Researcher: A helical protein surface mixes greasy side chains with charged and polar ones. How can an antibody bury the former without depriving the latter of partners? The target is the MmyB-like transcription regulator ligand binding domain-containing protein from Enterobacterales.

Target: MVDVLDPHPAFVRRANMDIVYWNPAAQSLIVDWAALPPADRNSLKLMFISEAYQQRIHGWEEAARHTLSAFRASYAASNQAQEFEVVIEDLLARSAGFRTLWNYHDVGKIGAGNKTLIDVEGRMQTYTFTSLQIEQAPGMHLIFYLAH

Starting Fv: VH: DVQLQESGPSLVKPSQTLSLTCSVTGDSVTDGNWSWIRKFPGNRLEYMGFVSFLGKAYYNPSLKSRISITRDTSKNQYYLDLNSVTTEDTATYYCANIDRGYWGQGTLVTVSA VL: DIVLTQSPATLSVTPGNSVSLSCRASQSVRNGVHWYQQKSHESPRLLIKYASELMSGIPSRFSGSGSGTDFTLSINSVETEDFGMYFCQQVNDDPVTFGGGTKLEIK

Structure prediction before any mutation:
Amino acid sequence: MVDVLDPHPAFVRRANMDIVYWNPAAQSLIVDWAALPPADRNSLKLMFISEAYQQRIHGWEEAARHTLSAFRASYAASNQAQEFEVVIEDLLARSAGFRTLWNYHDVGKIGAGNKTLIDVEGRMQTYTFTSLQIEQAPGMHLIFYLAH
Amino acid sequence: DVQLQESGPSLVKPSQTLSLTCSVTGDSVTDGNWSWIRKFPGNRLEYMGFVSFLGKAYYNPSLKSRISITRDTSKNQYYLDLNSVTTEDTATYYCANIDRGYWGQGTLVTVSA
Amino acid sequence: DIVLTQSPATLSVTPGNSVSLSCRASQSVRNGVHWYQQKSHESPRLLIKYASELMSGIPSRFSGSGSGTDFTLSINSVETEDFGMYFCQQVNDDPVTFGGGTKLEIK
């Protein structure tokens, strides 16, 4: 499924934002997920731990708050709190930014939105991302990016 | 109104354990991150560590082998234990929630023989 | 650890005049700087969070600016109640660190 969306960046993640699968375009645009430790293959951890990724996001704090609010909403709705708490505990240990932004208590759903990324030459590209629930794999979401 | 109040001894002998209590009113220790910070003579501030809303403690690496931060949710209190103190641990100790800007009044602890 | 350097160490001012206090970080902390006032024998009082957000109950003569590595606390028309120590704090990177402080004296 994800590979047929190439060259559009696409990946599959769990409700706690653990990355399960990604296509070559997502690897090129976002991060080489295979080069990360398996425990770090998580969208929320990427947002708060990867300084290189943070510098590439125009308006990082706004993007981080939106990602965190979606995570919080999924956490509140889940009957598998431990899968979320493992991610939270790791971030509490590793990120002052996560500790600070958790205090905002924002709650919201990510179904679609925009993200502006900065390439190595300083050029900005805005993407619309969409989150789709995978009916045949409950608790999994397909995320894909379309360039403006 | 949120209030934090430190309590404990003002004098501790070298090699002993410094133990302090923070009593919290107006907010719950199960919500947010609750810290200990100290101010040395000469006005240098040091962040010591915190206990999270999940009950796990996190410490400044400079203190890691000597420090323990715990909480009691039934009393709405959290605690500092600093082991093996020396005269260099003489400071004013504050409990705080720095994410929300709450600070206690501070308590001076002197380490002296 | 991120070092915060505050300058000047001491600033003498006549009430009614305006001042600016500097805080410089050893590397970028984005907007993750807070400003505190601490008077003798009192707890720190949070004035400004996230570089520029004035806390409720703080007089409007206080303001903050800056991002990245350079941050400024400004006080318009200093009043006698404003003397004391002013600290910056960064909350962007672990461990959380503080500046050495600026002493504001009434001339």

Modeller: All structures and outcomes here are computed rather than measured, and real binding may differ. HC and LC mark the antibody's heavy and light chains, each numbered sequentially; unprefixed residues are the target's. Each mutant is made from, and compared with, the best design so far, the template.

Researcher: HC N33 grazes L92 and R99, while LC G32 makes no lasting contact. How does predicted affinity change with HC N33I and LC G32F?

Modeller: It rises, making this the template. HC I33 rests against L92, R99 and N103, and LC F32 against W60, E61, G97, T100 and L101. Burying more nonpolar surface probably helps, though neither swap can take sole credit.

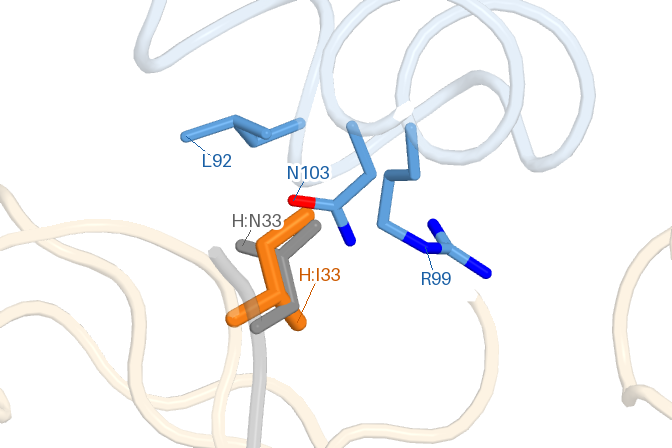
HC N33I beside L92, R99 and N103, with the old side chain gray, the new orange and target residues blue. These views use one predicted model apiece and draw its polar contacts as dashes; only those that persist from model to model count as bonds in the text.

Researcher: HC N97 brushes N103, and LC E53 hydrogen-bonds to Y104. How would HC N97L with LC E53R change engagement?

Modeller: Predicted engagement weakens greatly, so the template stays. No reliable pose emerges, though reversing a charge and removing a polar group could each be costly.

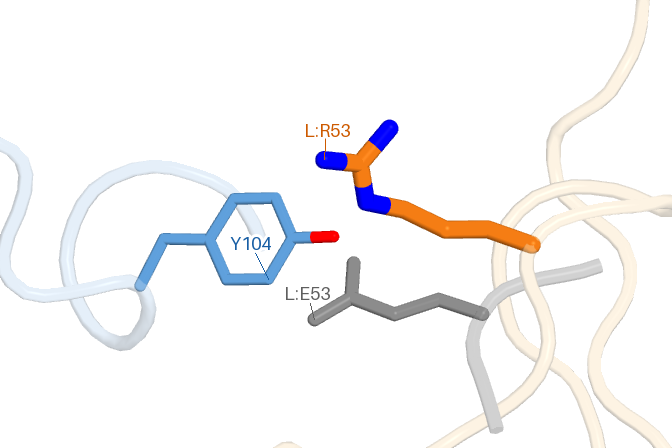
LC E53R with Y104.

Researcher: LC F32 covers the patch around W60, and LC N92 skims A96 and G97. If built, would LC F32Y with LC N92D beat the template?

Modeller: Probably not; it is predicted to fall short. The tyrosine keeps only W60 and G97, the aspartate finds no stable partner, and LC V91 leaves T100. Added polarity may suit this patch poorly.

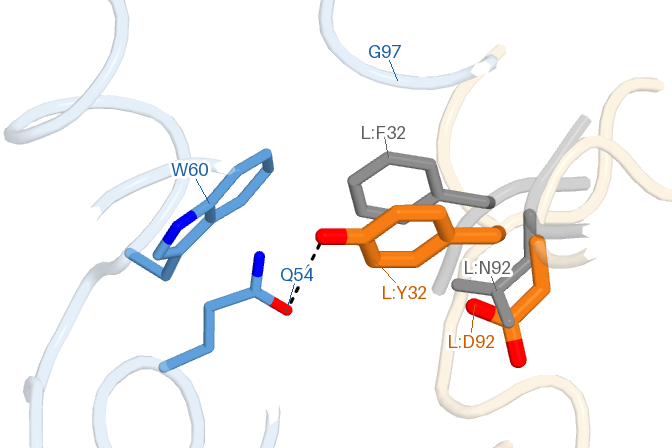
LC F32Y and LC N92D near Q54, W60 and G97, with the old binder overlaid on the new pose.

Researcher: HC L54 touches E85, I88 and E89; LC R30 hydrogen-bonds to Q54 and leans on W60. Where does HC L54F with LC R30S stand?

Modeller: Behind the template in predicted binding. The phenylalanine adds L92, but the serine loses Q54 and scarcely reaches W60, which may outweigh that gain.

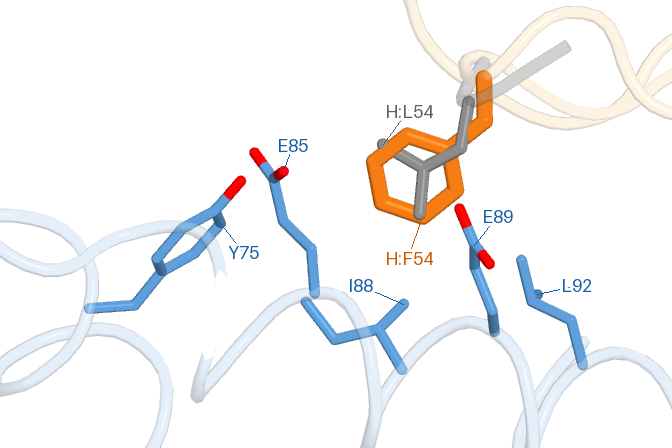
HC L54F among Y75, E85, I88, E89 and L92.

Researcher: HC S52 grazes L92; HC Y58 hydrogen-bonds to the E89 backbone and lies against L92 and A93. Does HC S52N with HC Y58L strengthen or weaken the complex?

Modeller: It sharply weakens the modelled complex, leaving the pose uncertain. Crowding by the asparagine or loss of the tyrosine's contacts might be responsible.

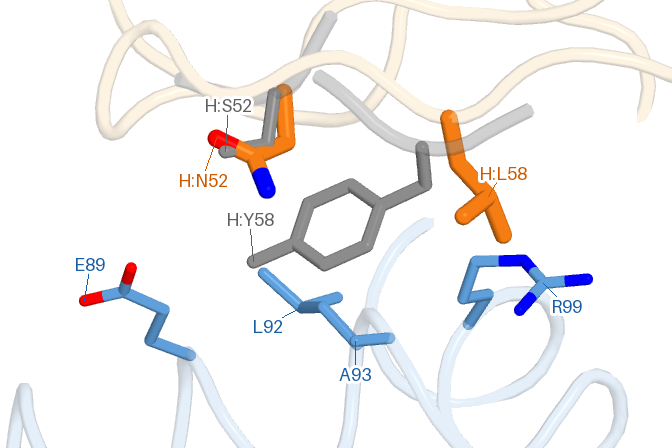
HC Y58L and HC S52N with E89, L92, A93 and R99.

Researcher: LC N92 skims A96 and G97, while LC D94 touches A96 and forms a salt bridge with R99. Predict the consequence of LC N92L with LC D94N.

Modeller: Probably stronger engagement, and both swaps enter the template. The leucine meets W60, and its backbone and that of LC V91 hydrogen-bond to the G97 backbone. The asparagine hydrogen-bonds to R99 and the A93 backbone. Together these seem to more than repay the lost salt bridge.

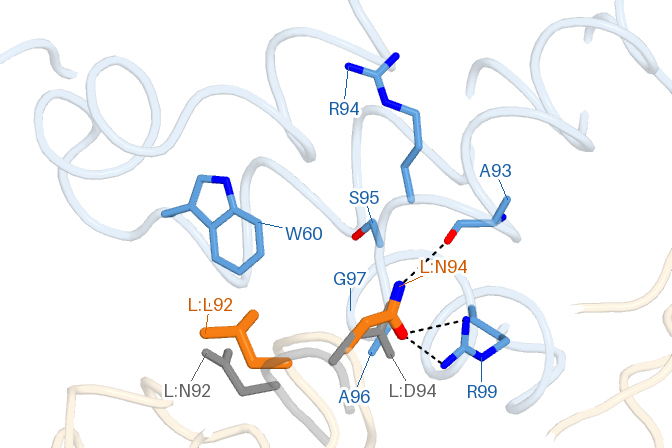
LC D94N and LC N92L near W60, A93, A96, G97 and R99.

Researcher: HC F53 contacts I88, L92 and W102; LC F32 contacts W60, G97, T100 and L101. Describe the affinity change from HC F53Y with LC F32L.

Modeller: Predicted affinity falls. The tyrosine loses L92, and the leucine retains only W60, suggesting it cannot span what a flat ring covers. Either loss could matter.

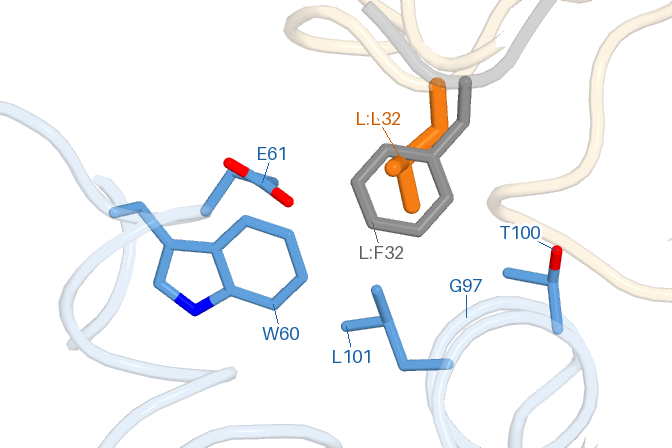
LC F32L beside W60, E61, G97, T100 and L101.

Researcher: HC G32 brushes N103, and HC Y58 now rests on A93. How would HC G32Q with HC Y58V alter engagement?

Modeller: Expected engagement is about unchanged, so the template stays. The valine keeps A93, while the glutamine holds nothing steadily. A new salt bridge from HC D99 to R99 may offset HC I33 losing L92 and N103.

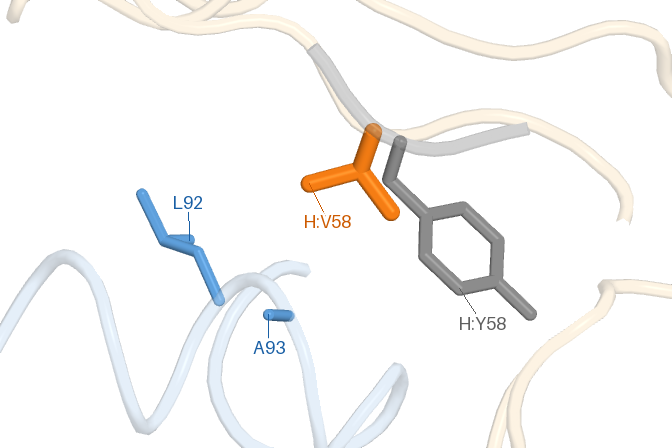
HC Y58V beside L92 and A93.

Researcher: HC F50 sits against L92 and R99, and HC L54 against E85, I88 and E89. Would a mutant carrying HC F50W and HC L54Y beat the template?

Modeller: Probably not; it is predicted to fall far short. There is no dependable pose to inspect, but the larger rings may not fit against the helices.

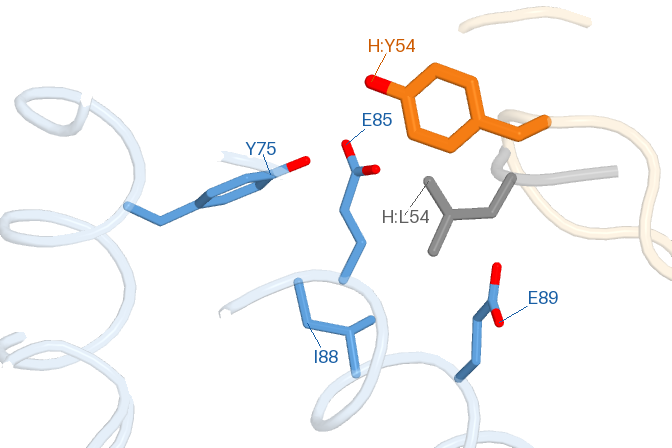
HC L54Y near Y75, E85, I88 and E89, with the mutant overlaid on the template's pose.

Researcher: HC D31 grazes H105, and LC N31 touches E61. Where does HC D31E with LC N31S stand?

Modeller: About level in predicted binding, so neither is kept. The glutamate has no lasting contact, and the serine hydrogen-bonds to E61. That and a backbone bond from LC V91 to T100 may balance lost HC hydrogen bonds to N103.

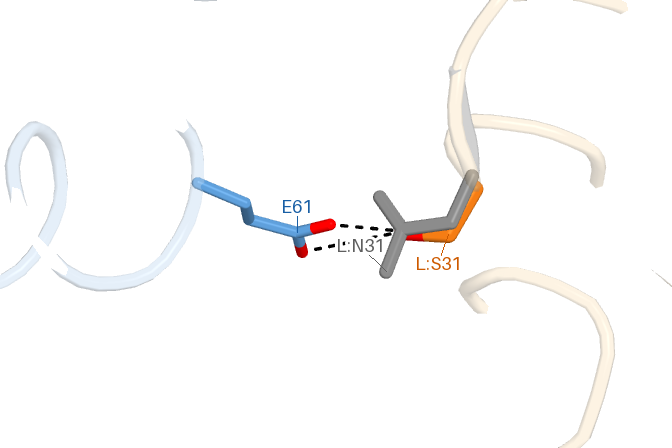
LC N31S beside E61.

Researcher: Neither HC V29 nor LC M55 steadily contacts the target. Does HC V29I with LC M55V strengthen or weaken the complex?

Modeller: Neither, by prediction, and the template stays. The new side chains also lack stable contacts, which probably explains the small effect.

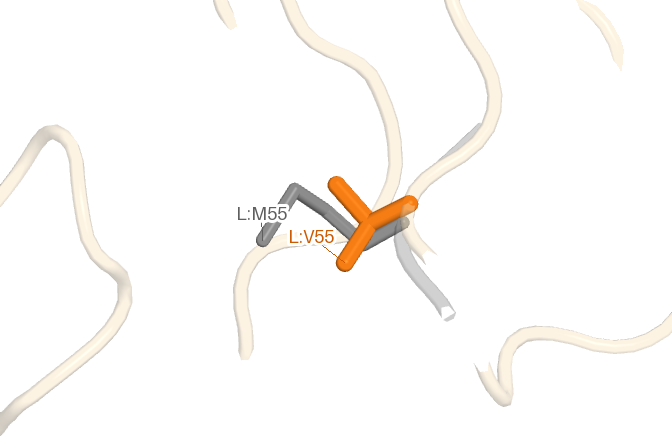
LC M55V, with no target residue close enough to draw.

Researcher: Predict the consequence of pairing LC M55V, still off the interface, with LC L92N, where the leucine touches W60 and bonds to G97.

Modeller: Probably weaker engagement. The asparagine keeps the backbone bond but loses W60, and HC D99 loses its hydrogen bond to N103. Since LC M55V makes no steady contact and is tolerated in the previous mutant, losing the leucine is the likelier cause.

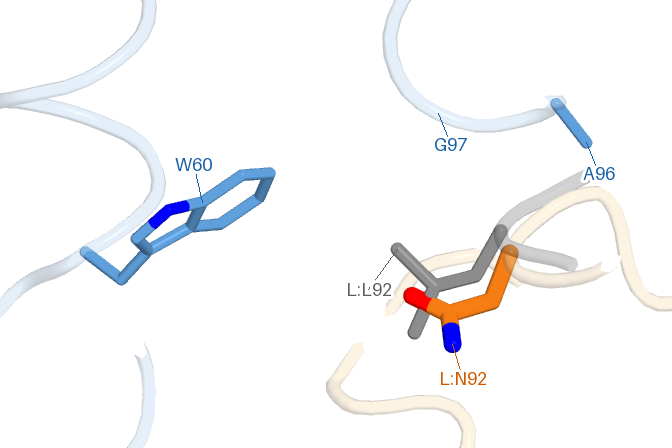
LC L92N beside W60, A96 and G97.

Researcher: LC N31 touches E61; LC V91 touches T100 and bonds backbone to backbone with G97. What happens to affinity with LC N31H and LC V91L?

Modeller: Predicted affinity falls steeply. The histidine hydrogen-bonds to E61, but the leucine trades the valine's contacts for a backbone bond to T100. HC I33 and HC N97 also lose N103, so the added bulk may shift the whole interface.

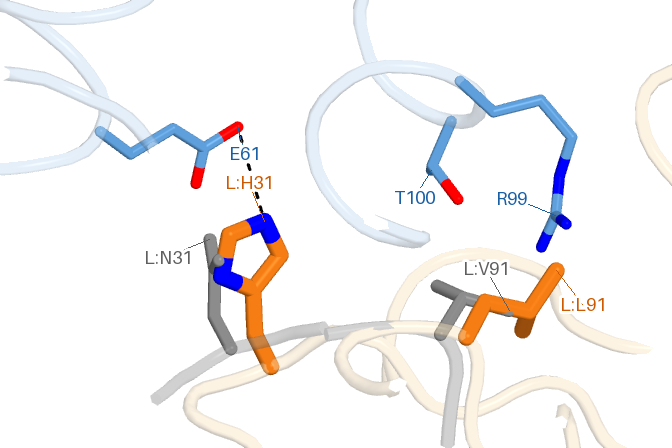
LC V91L and LC N31H near E61, R99 and T100.

Researcher: HC V29 and HC I98 both lack lasting target contacts. How would HC V29I with HC I98N change engagement?

Modeller: It strengthens predicted engagement and becomes the template. Neither new residue steadily touches the target, so contacts don't explain the gain. The earlier neutral mutant carrying HC V29I hints at HC I98N, without isolating it.

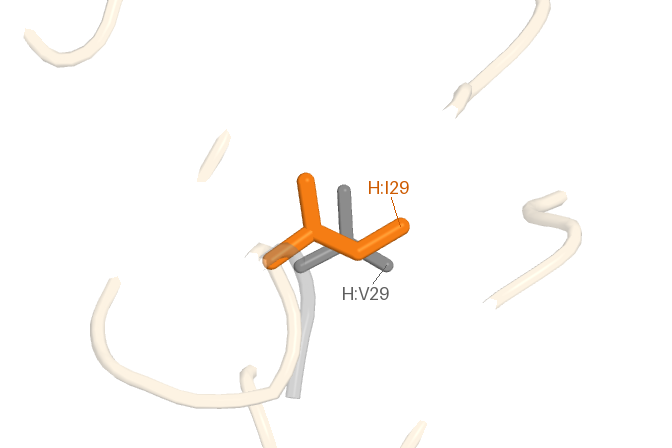
HC V29I, with no target residue close enough to draw.

Researcher: Which design is best overall?

Modeller: This template, carrying HC V29I, HC N33I, HC I98N, LC G32F, LC N92L and LC D94N. It is predicted to bind far better than the start, with moderate confidence in its interface.

Final design: VH: DVQLQESGPSLVKPSQTLSLTCSVTGDSITDGIWSWIRKFPGNRLEYMGFVSFLGKAYYNPSLKSRISITRDTSKNQYYLDLNSVTTEDTATYYCANNDRGYWGQGTLVTVSA VL: DIVLTQSPATLSVTPGNSVSLSCRASQSVRNFVHWYQQKSHESPRLLIKYASELMSGIPSRFSGSGSGTDFTLSINSVETEDFGMYFCQQVLDNPVTFGGGTKLEIK

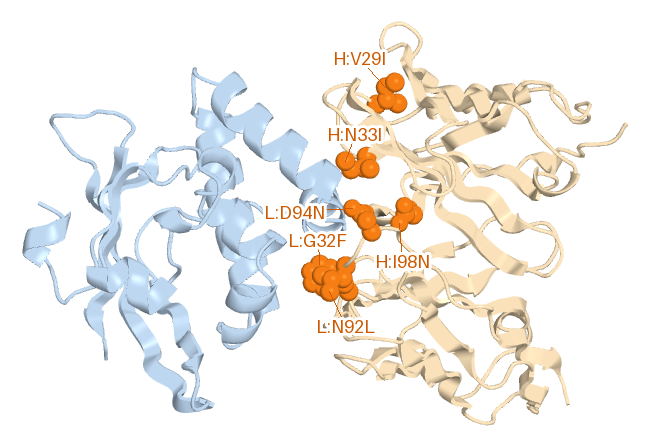
The final complex, with the target pale blue, the binder pale orange and side chains that differ from the start as orange spheres.

Researcher: What does this target want from a binder?

Modeller: The predictions favor nonpolar cover for two patches. Around W60, G97 and T100, that means phenylalanine at LC 32, leucine at LC 92 and a compact valine at LC 91, with LC Y50 lying against T100, L101 and Y104. Around I88 and L92, it means isoleucine at HC 33, phenylalanines at HC 50 and HC 53, and leucine at HC 54.

They also favor polar partners: LC N94 for R99, LC E53 for R65, and HC N97, HC D99 and HC R100 for N103. A long arginine at LC 30 reaches W60 and E61.

Paired swaps blur the blame, but the predictions argue against enlarging side chains already seated on the target, shrinking those around W60 or making them more polar, and reversing the charge at LC 53.